Scientist: We have a nanobody and its target, a DUF2283 domain-containing protein from an archaeon, Candidatus Woesearchaeota.
Target sequence: MESKHLDARGKGEYTYDFRNDILLFKIKNREYNMSIEFENLVVDIDKEGFITGLRIFDASQLFKLSKIALNKVRSFEFNTKVETGDKKEKVITIQLRFVPMLRNKPMIKQGQDIVREAFSSQIKNSEVLCTVA
Starting nanobody: QVQLQESGGGLVQAGGSLRLSCAASGSNFGYYETGWYRQAPGKEREFVAAIVTRRRIKYADSVKGRFTISRDNAKNTVYLQMNSLKPEDTAVYYCAVGDLWDPDSEYWGQGTQVTVSS

A model of the two together, with the target as the first chain:
Amino acid sequence: MESKHLDARGKGEYTYDFRNDILLFKIKNREYNMSIEFENLVVDIDKEGFITGLRIFDASQLFKLSKIALNKVRSFEFNTKVETGDKKEKVITIQLRFVPMLRNKPMIKQGQDIVREAFSSQIKNSEVLCTVA
Amino acid sequence: QVQLQESGGGLVQAGGSLRLSCAASGSNFGYYETGWYRQAPGKEREFVAAIVTRRRIKYADSVKGRFTISRDNAKNTVYLQMNSLKPEDTAVYYCAVGDLWDPDSEYWGQGTQVTVSS
């Protein structure tokens, strides 16, 4: 069983697509290849099959925050793990944590733990830790 | 740079169907919002449909239930299936793409004429 550990602490970026209510995270200096799409989540991967970024749809609804609060984030981190399950599915576990800013004051730390399954040969077993630059 | 080529327009009788295609070169659609707009003579260009992912699709109210947008990322192609066409759907249809990470990136095709006769 092969698994790659990628340390991207200090290499993360985020942006918020206010119009579409999409919170986007990526690791700097990684080339995008393709995406695995879920209902409210997209996982971006490079051509070697390792996660380069995350897209969170309906972000204001998911976190129960105003869209304005999502425009500016003091800090974020995500830790992703990809494992192969008993039926050859890829199990993607995402721990996402961030601190939004509203009117230049930090809000309560936000977090989501997300688990998704995909039948994809394109994504490889890994663990990726990313924090804001 | 993204270059866009539309096809599939033409003349059709009311109640008929057409399928428009828009092929893109030079980029991967995984980062783009891709959409269709139309402009009838003497009117402003109006939104028709847009797709960000297969589960994030928007339609103008005037086309809901009649038009279906889809995308094939492997072919870098977006489609618009137009059913139950009406004379008021007559317009030049334009494909457009935008990059979610670069809001200044907006590319338009040349347009394809759709004419719906009574």
């Amino acid at each position: 069983m092969e698994s790659k550990h990628l340390d991207a602490r200090g290499k993360g970026e985020y942006t918020y697509d206010f119009r579409n209510d999409i919170l986007l995270f990526k690791i700097k200096n990684r080339e995008y290849n393709m995406s695995i799409e879920f209902e409210n989540l997209v996982v971006d991967i490079d051509k070697e099959g390792f996660i380069t970024g995350l897209r969170i749809f309906d972000a204001s609804q998911l976190f129960k925050l105003s869209k304005i609060a999502l425009n500016k984030v003091r800090s974020f981190e995500f830790n992703t793990k990809v494992e192969t399950g008993d039926k050859k599915e890829k199990v993607i576990t995402i721990q996402l944590r961030f601190v939004p800013m509203l009117r230049n004051k930090p809000m309560i730390k936000q977090g989501q733990d997300i688990v998704r399954e995909a039948f994809s040969s394109q994504i490889k077993n890994s663990e990726v830790l990313c924090t804001v630059a | 740079q993204v270059q866009l080529q539309e096809s599939g327009g033409g003349l059709v009788q009311a109640g008929g169907s057409l399928r428009l295609s828009c092929a893109a070169s030079g980029s991967n659609f995984g980062y783009y919002e891709t959409g269709w707009y139309r402009q009838a003579p003497g009117k402003e260009r109006e939104f028709v449909a847009a797709i960000v992912t297969r589960r994030r699709i928007k339609y103008a109210d005037s086309v809901k239930g009649r038009f279906t947008i889809s995308r094939d990322n492997a072919k870098n192609t977006v489609y618009l299936q137009m059913n139950s066409l009406k004379p008021e759907d007559t317009a030049v249809y334009y494909c457009a793409v935008g990059d979610l990470w670069d809001p200044d990136s907006e590319y338009w095709g040349q347009g394809t004429q759709v004419t719906v006769s009574s």
How does the starting design sit?

Colleague: All three of its loops touch the target. Counting straight along the chain rather than by an antibody scheme, CDR1 places Tyr31 against the target's Tyr32, while Glu33 forms a salt bridge with Arg19 and a hydrogen bond with Asn20. In CDR2, Val52 lies against Phe57, Arg54 pairs with Glu37 and Arg56 with Asp58. In CDR3, Leu100 rests on Leu24, and Trp101 covers a strand surface including Tyr14, Leu24 and Phe25. The structures are models, and every shift in binding is a computed prediction, not a measurement. A variant is carried forward only if it is predicted to improve on the parent sequence, the best so far.

Scientist: Start with CDR1. What does Tyr31Trp do?

Colleague: Computed binding goes down. Tyr31 sits against the target's Tyr32, and with tryptophan the model gives no reliable placement, so there are no new contacts to read. Perhaps the larger ring fits poorly there.

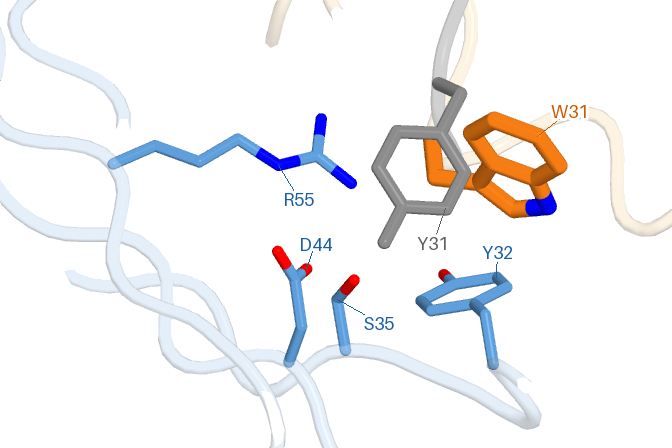
Close-up of Tyr31Trp, with the old side chain gray, the new one orange, and the target's Tyr32, Ser35, Asp44 and Arg55 blue. These views use one predicted model apiece and draw its polar contacts as dashes; a bond that most other predictions lack is treated as absent in the text.

Scientist: And Val52Thr, in CDR2?

Colleague: This variant is predicted to bind more weakly. Val52 rests on the target's Phe57; the threonine version has no dependable pose. A likely reason is that threonine is more polar, which suits an aromatic neighbor less well.

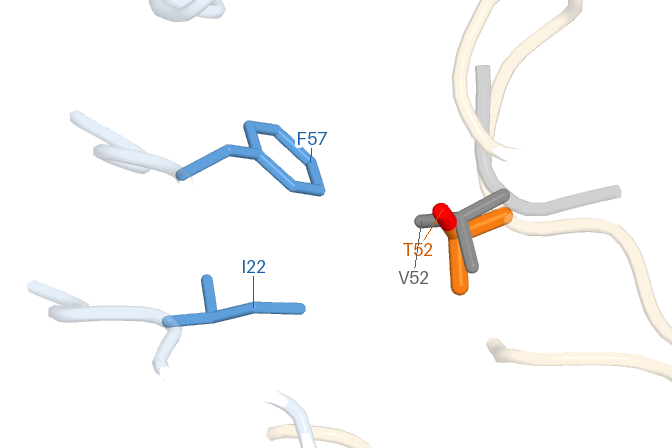
Close-up of Val52Thr with the target's Ile22 and Phe57.

Scientist: In CDR3, how does Leu100Tyr fare?

Colleague: It is expected to hurt. Leu100 touches the target's Leu24, one greasy side chain against another. Tyrosine is bulkier and carries a hydroxyl, which may not suit that spot, though the model is too unsure of the complex to show what replaces the contact.

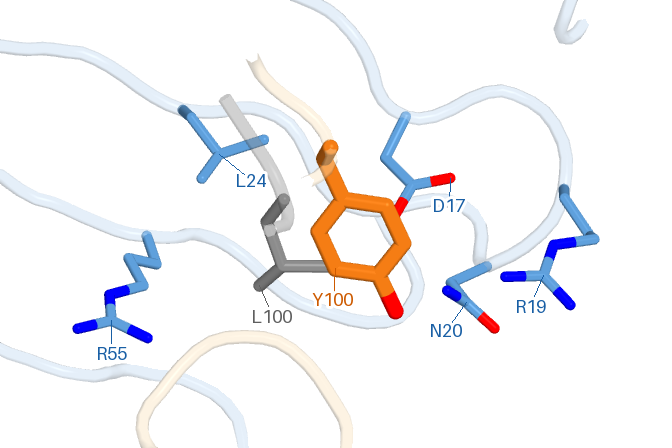
Close-up of Leu100Tyr, laid onto the earlier design's pose, with the target's Asp17, Arg19, Asn20, Leu24 and Arg55.

Scientist: Next is a pair, Gly30Asp/Thr53Arg.

Colleague: The pair is predicted to weaken binding. Gly30 gives a backbone hydrogen bond to the target's Arg55, and Thr53 lies against Glu37 and Phe57. Neither new side chain can be placed with confidence, so the contacts don't explain the loss, and it can't be pinned on either swap.

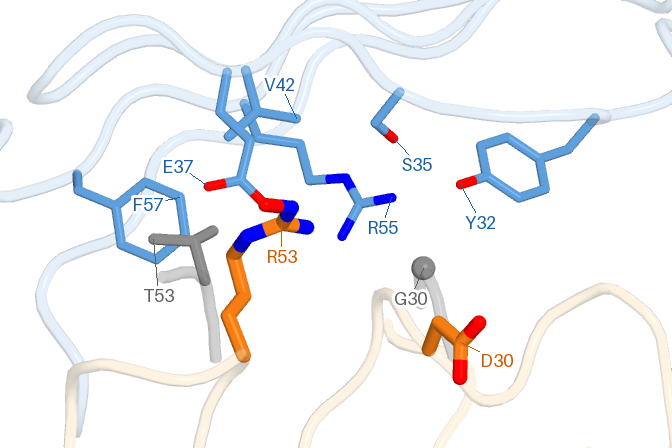
Close-up of Gly30Asp/Thr53Arg with the target's Tyr32, Ser35, Glu37, Val42, Arg55 and Phe57.

Scientist: What about Arg54Lys, which keeps the positive charge?

Colleague: It is predicted to bind more tightly, so Lys54 joins the parent sequence. The contacts don't explain why: Arg54 has a salt bridge and a backbone hydrogen bond to the target's Glu37, whereas Lys54 only grazes it, and Glu33 loses its salt bridge with Arg19.

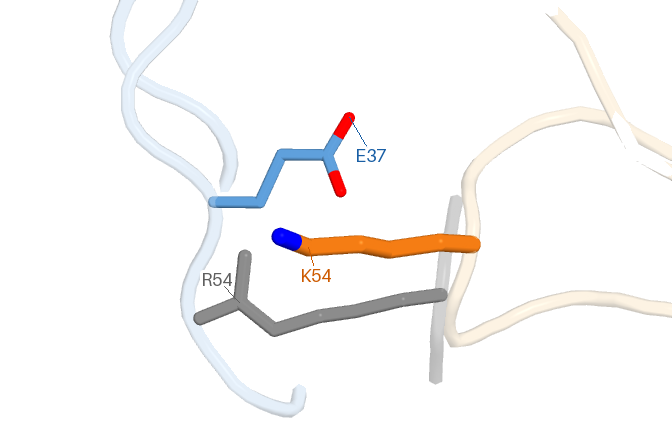
Close-up of Arg54Lys with the target's Glu37.

Scientist: From there, Lys54Glu/Arg55Lys?

Colleague: Computed binding goes up again, and both swaps are carried forward. Glu54 and Lys55 each make a backbone hydrogen bond to the target's Glu37, and Lys55 also lies along it. Elsewhere, Tyr31 gains a hydrogen bond to Asp44, Thr53 gains one to Glu37, and Glu33 regains its salt bridge with Arg19. The wider network may be what helps, but this result alone doesn't separate the two swaps.

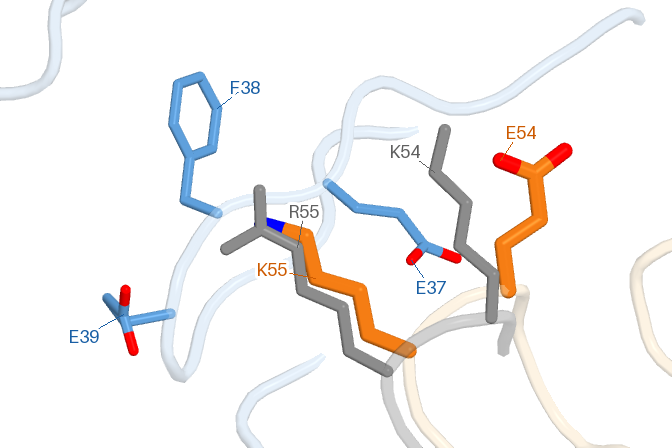
Close-up of Lys54Glu/Arg55Lys with the target's Glu37, Phe38 and Glu39.

Scientist: Then Lys55Arg, putting arginine back beside Glu54?

Colleague: Predicted binding holds about level, so Lys55 stays. Arg55 keeps the backbone hydrogen bond to Glu37 and adds contact with Phe38. Both side chains are long and positive, which may be why they interchange. It also helps with the previous pair: Glu54 does about as well without Lys55, so most of that gain seems to come from Glu54.

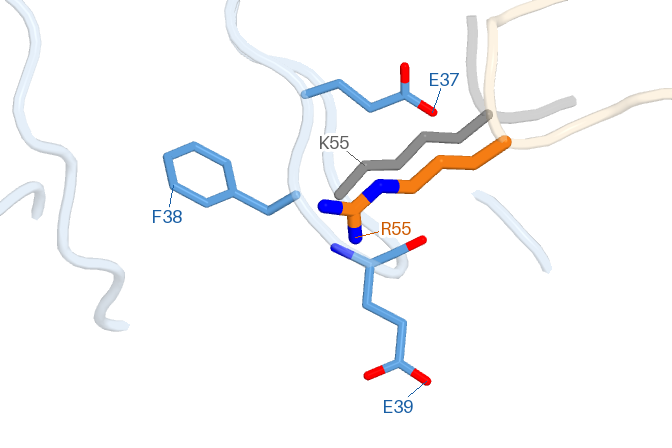
Close-up of Lys55Arg with the target's Glu37, Phe38 and Glu39.

Scientist: Back to CDR1, with Tyr31Gln.

Colleague: That swap is predicted to weaken binding. In the current parent sequence, Tyr31 touches the target's Tyr32, Asp44 and Arg55 and hydrogen-bonds to Asp44. Gln31 keeps only Tyr32. Glutamine is polar but has no aromatic ring, so it probably can't cover the same surface.

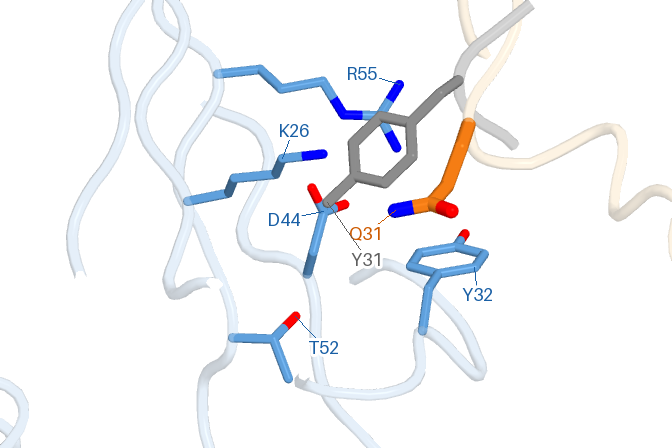
Close-up of Tyr31Gln with the target's Lys26, Tyr32, Asp44, Thr52 and Arg55.

Scientist: Leu100Ile is a gentler change than tyrosine. Does it matter?

Colleague: Computed binding goes down here too. Ile100 still rests on the target's Leu24, so the local contact doesn't explain it. The losses lie elsewhere: Tyr31 gives up its hydrogen bond to Asp44, and Thr53 lets go of Glu37. Isoleucine's different branching may shift the fit, but that is a guess.

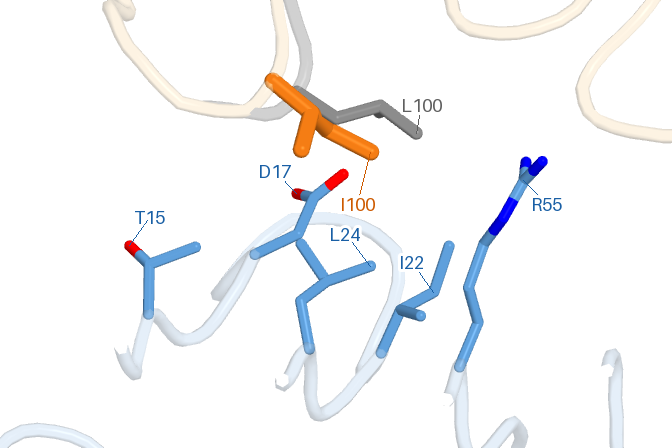
Close-up of Leu100Ile with the target's Thr15, Asp17, Ile22, Leu24 and Arg55.

Scientist: And Tyr31Ser?

Colleague: This one is predicted to bind far more weakly. Serine is too small to replace the tyrosine ring that spans Tyr32, Asp44 and Arg55, a plausible reason for the drop. The model can't settle how the variant sits.

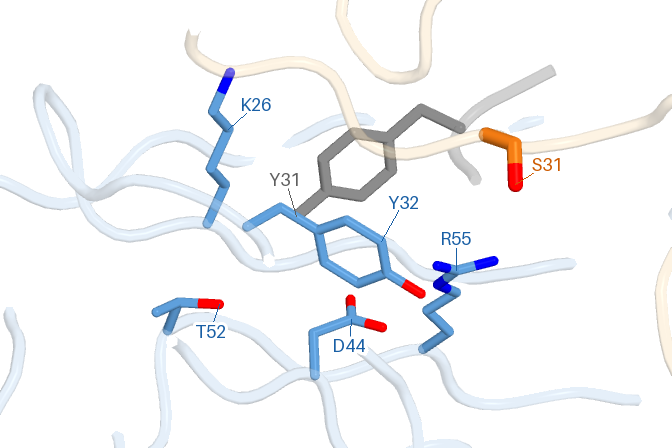
Close-up of Tyr31Ser with the target's Lys26, Tyr32, Asp44, Thr52 and Arg55.

Scientist: What of Tyr31His/Thr53Phe?

Colleague: Together they are expected to hurt badly. At stake are Tyr31's contacts with Tyr32, Asp44 and Arg55, and Thr53's hydrogen bond to Glu37 and contact with Phe57. With no trustworthy pose for the variant, the blame can't be divided.

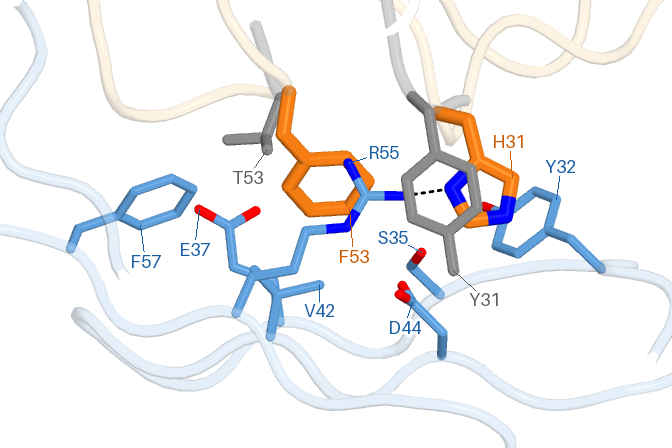
Close-up of Tyr31His/Thr53Phe with the target's Tyr32, Ser35, Glu37, Val42, Asp44, Arg55 and Phe57.

Scientist: Gly98Arg, in CDR3, is a big change of side chain.

Colleague: Computed binding goes up by a large margin, and Arg98 is carried forward. Gly98 has no steady contact with the target. Arg98 forms a salt bridge with the target's Asp17, and Leu100 now touches Asp17 as well. The new opposite-charge pair probably drives the gain. There is a cost: Arg98 also lies against Arg19, a like charge, and residues 54 and 55 lose their backbone hydrogen bonds to Glu37.

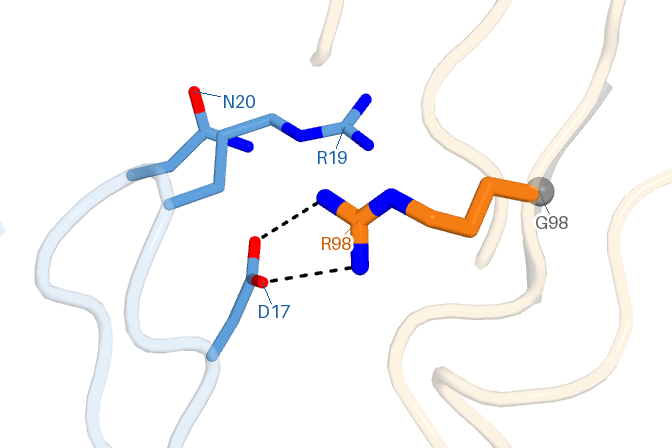
Close-up of Gly98Arg with the target's Asp17, Arg19 and Asn20.

Scientist: With Arg98 in place, how does Thr53Ser do?

Colleague: It is predicted to make little difference, and Thr53 stays. Ser53 keeps the hydrogen bond to the target's Glu37 and the contact with Phe57. Both residues are small and carry a hydroxyl, which fits the even result.

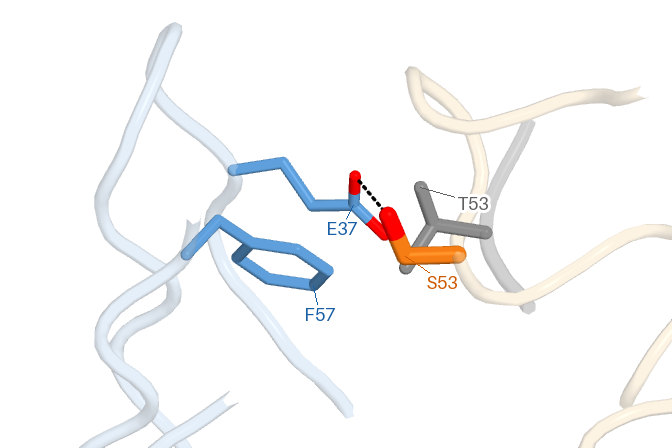
Close-up of Thr53Ser with the target's Glu37 and Phe57.

Scientist: And Thr53Ser/Lys55Arg together?

Colleague: No real change is predicted, so the parent sequence stands. Ser53 now has only slight contact with Glu37 and Phe57, and Val52 loses Phe57. Against that, Arg55 forms a salt bridge with the target's Glu39, and Glu54 regains its backbone hydrogen bond to Glu37. Gains and losses may roughly cancel.

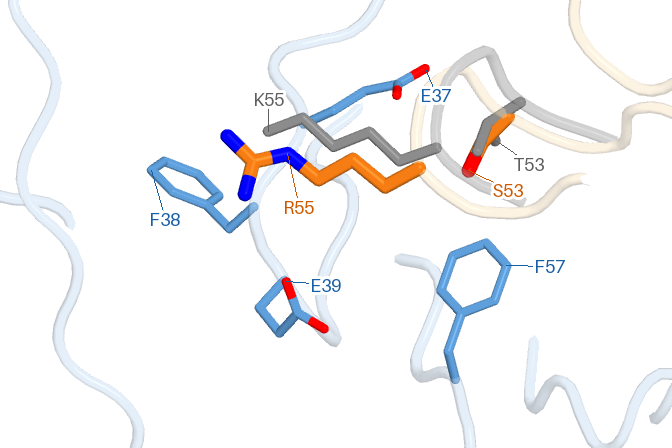
Close-up of Thr53Ser/Lys55Arg with the target's Glu37, Phe38, Glu39 and Phe57.

Scientist: Lys55Arg alone, now that Arg98 is present?

Colleague: Predicted binding is again about the same, and Lys55 remains. The side chain moves from Glu37 to Phe38 on the target, and Arg56 gains a hydrogen bond to the backbone of Glu39. As before, either long, positive side chain seems to serve.

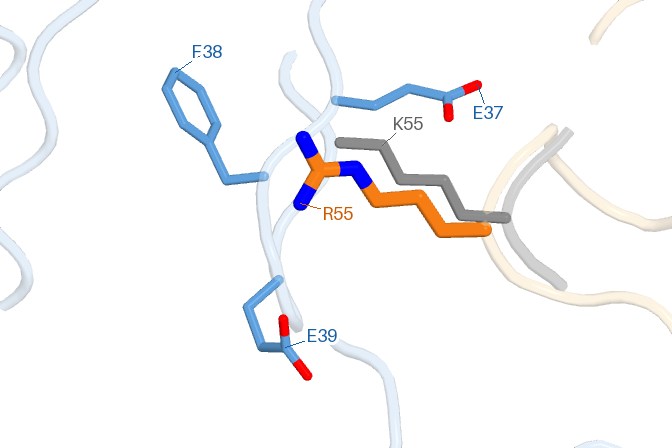
Close-up of Lys55Arg with the target's Glu37, Phe38 and Glu39.

Scientist: Does Arg56Lys behave the same way?

Colleague: No, it is predicted to bind more weakly. Yet Lys56 keeps both the salt bridge with the target's Asp58 and the contact with Phe57, so its own contacts don't explain the loss. What does change is Tyr31, which loses Asp44 and Arg55.

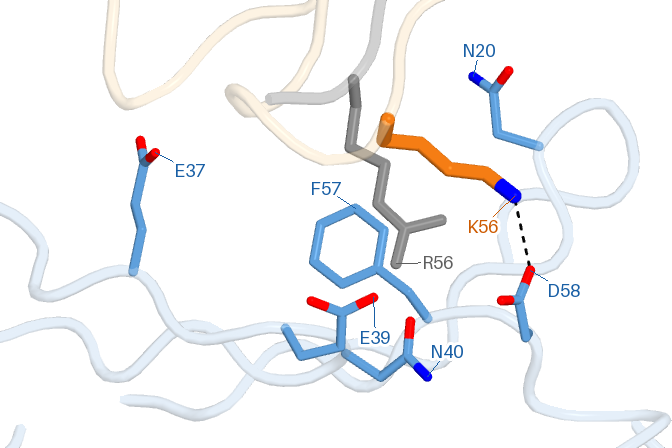
Close-up of Arg56Lys with the target's Asn20, Glu37, Glu39, Asn40, Phe57 and Asp58.

Scientist: And Gly30Leu/Thr53Tyr?

Colleague: The pair is expected to hurt. Leu30 keeps the backbone hydrogen bond to the target's Arg55 and adds contact with Tyr32, while Tyr53 reaches Val42 but loses the hydrogen bond to Glu37. Meanwhile Tyr31 loses Tyr32 and its hydrogen bond to Asp44. The added bulk may crowd out Tyr31, though which swap does so is unclear.

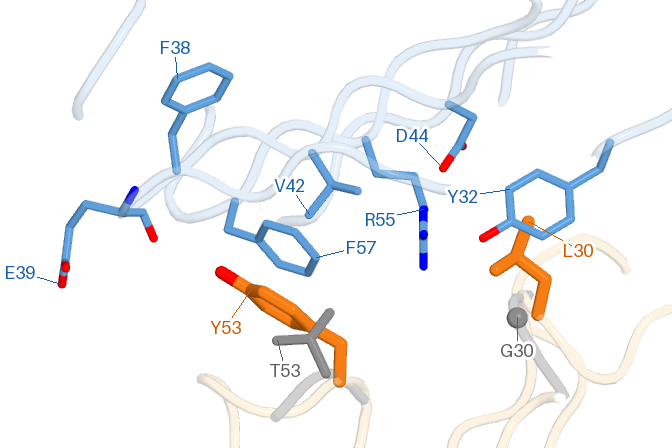
Close-up of Gly30Leu/Thr53Tyr with the target's Tyr32, Phe38, Glu39, Val42, Asp44, Arg55 and Phe57.

Scientist: So where does the parent sequence end up?

Colleague: With Arg54Glu, Arg55Lys and Gly98Arg relative to the start, and it is predicted to bind far more tightly than the starting design.
Final nanobody: QVQLQESGGGLVQAGGSLRLSCAASGSNFGYYETGWYRQAPGKEREFVAAIVTEKRIKYADSVKGRFTISRDNAKNTVYLQMNSLKPEDTAVYYCAVRDLWDPDSEYWGQGTQVTVSS

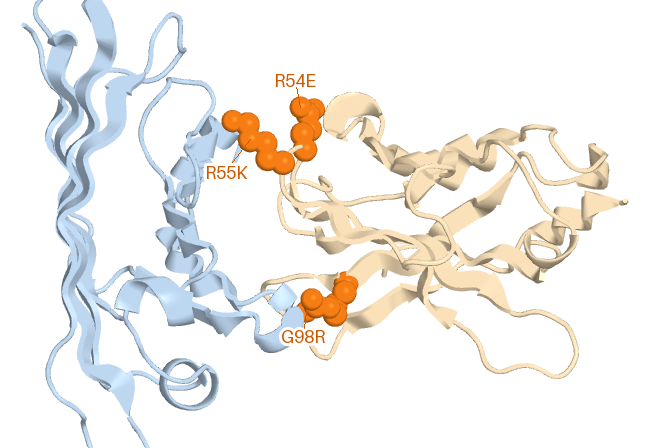
The whole final complex, target pale blue and binder pale orange, with the side chains that differ from the start as orange spheres.

Scientist: What does this target want from a binder?

Colleague: The predictions favor a tyrosine at 31, where an aromatic ring with a hydroxyl meets the target's Tyr32, Asp44 and Arg55; tryptophan, glutamine and serine all fare worse. They favor greasy side chains at 52, facing Phe57, and at 100, facing Leu24. Position 100 is fussy, since even isoleucine loses out to leucine.

Charge matters most at 98, where arginine meets Asp17. At 56, arginine is preferred to lysine beside Asp58, for reasons the contacts leave open. At 55, lysine and arginine are interchangeable. Glutamate looks best at 54, although it faces the target's Glu37 and the contacts don't say why.

At 53, a small hydroxyl residue, threonine or serine, is enough. Larger residues there, and anything but glycine at 30, are best avoided, but more tentatively: they were only tried as parts of pairs.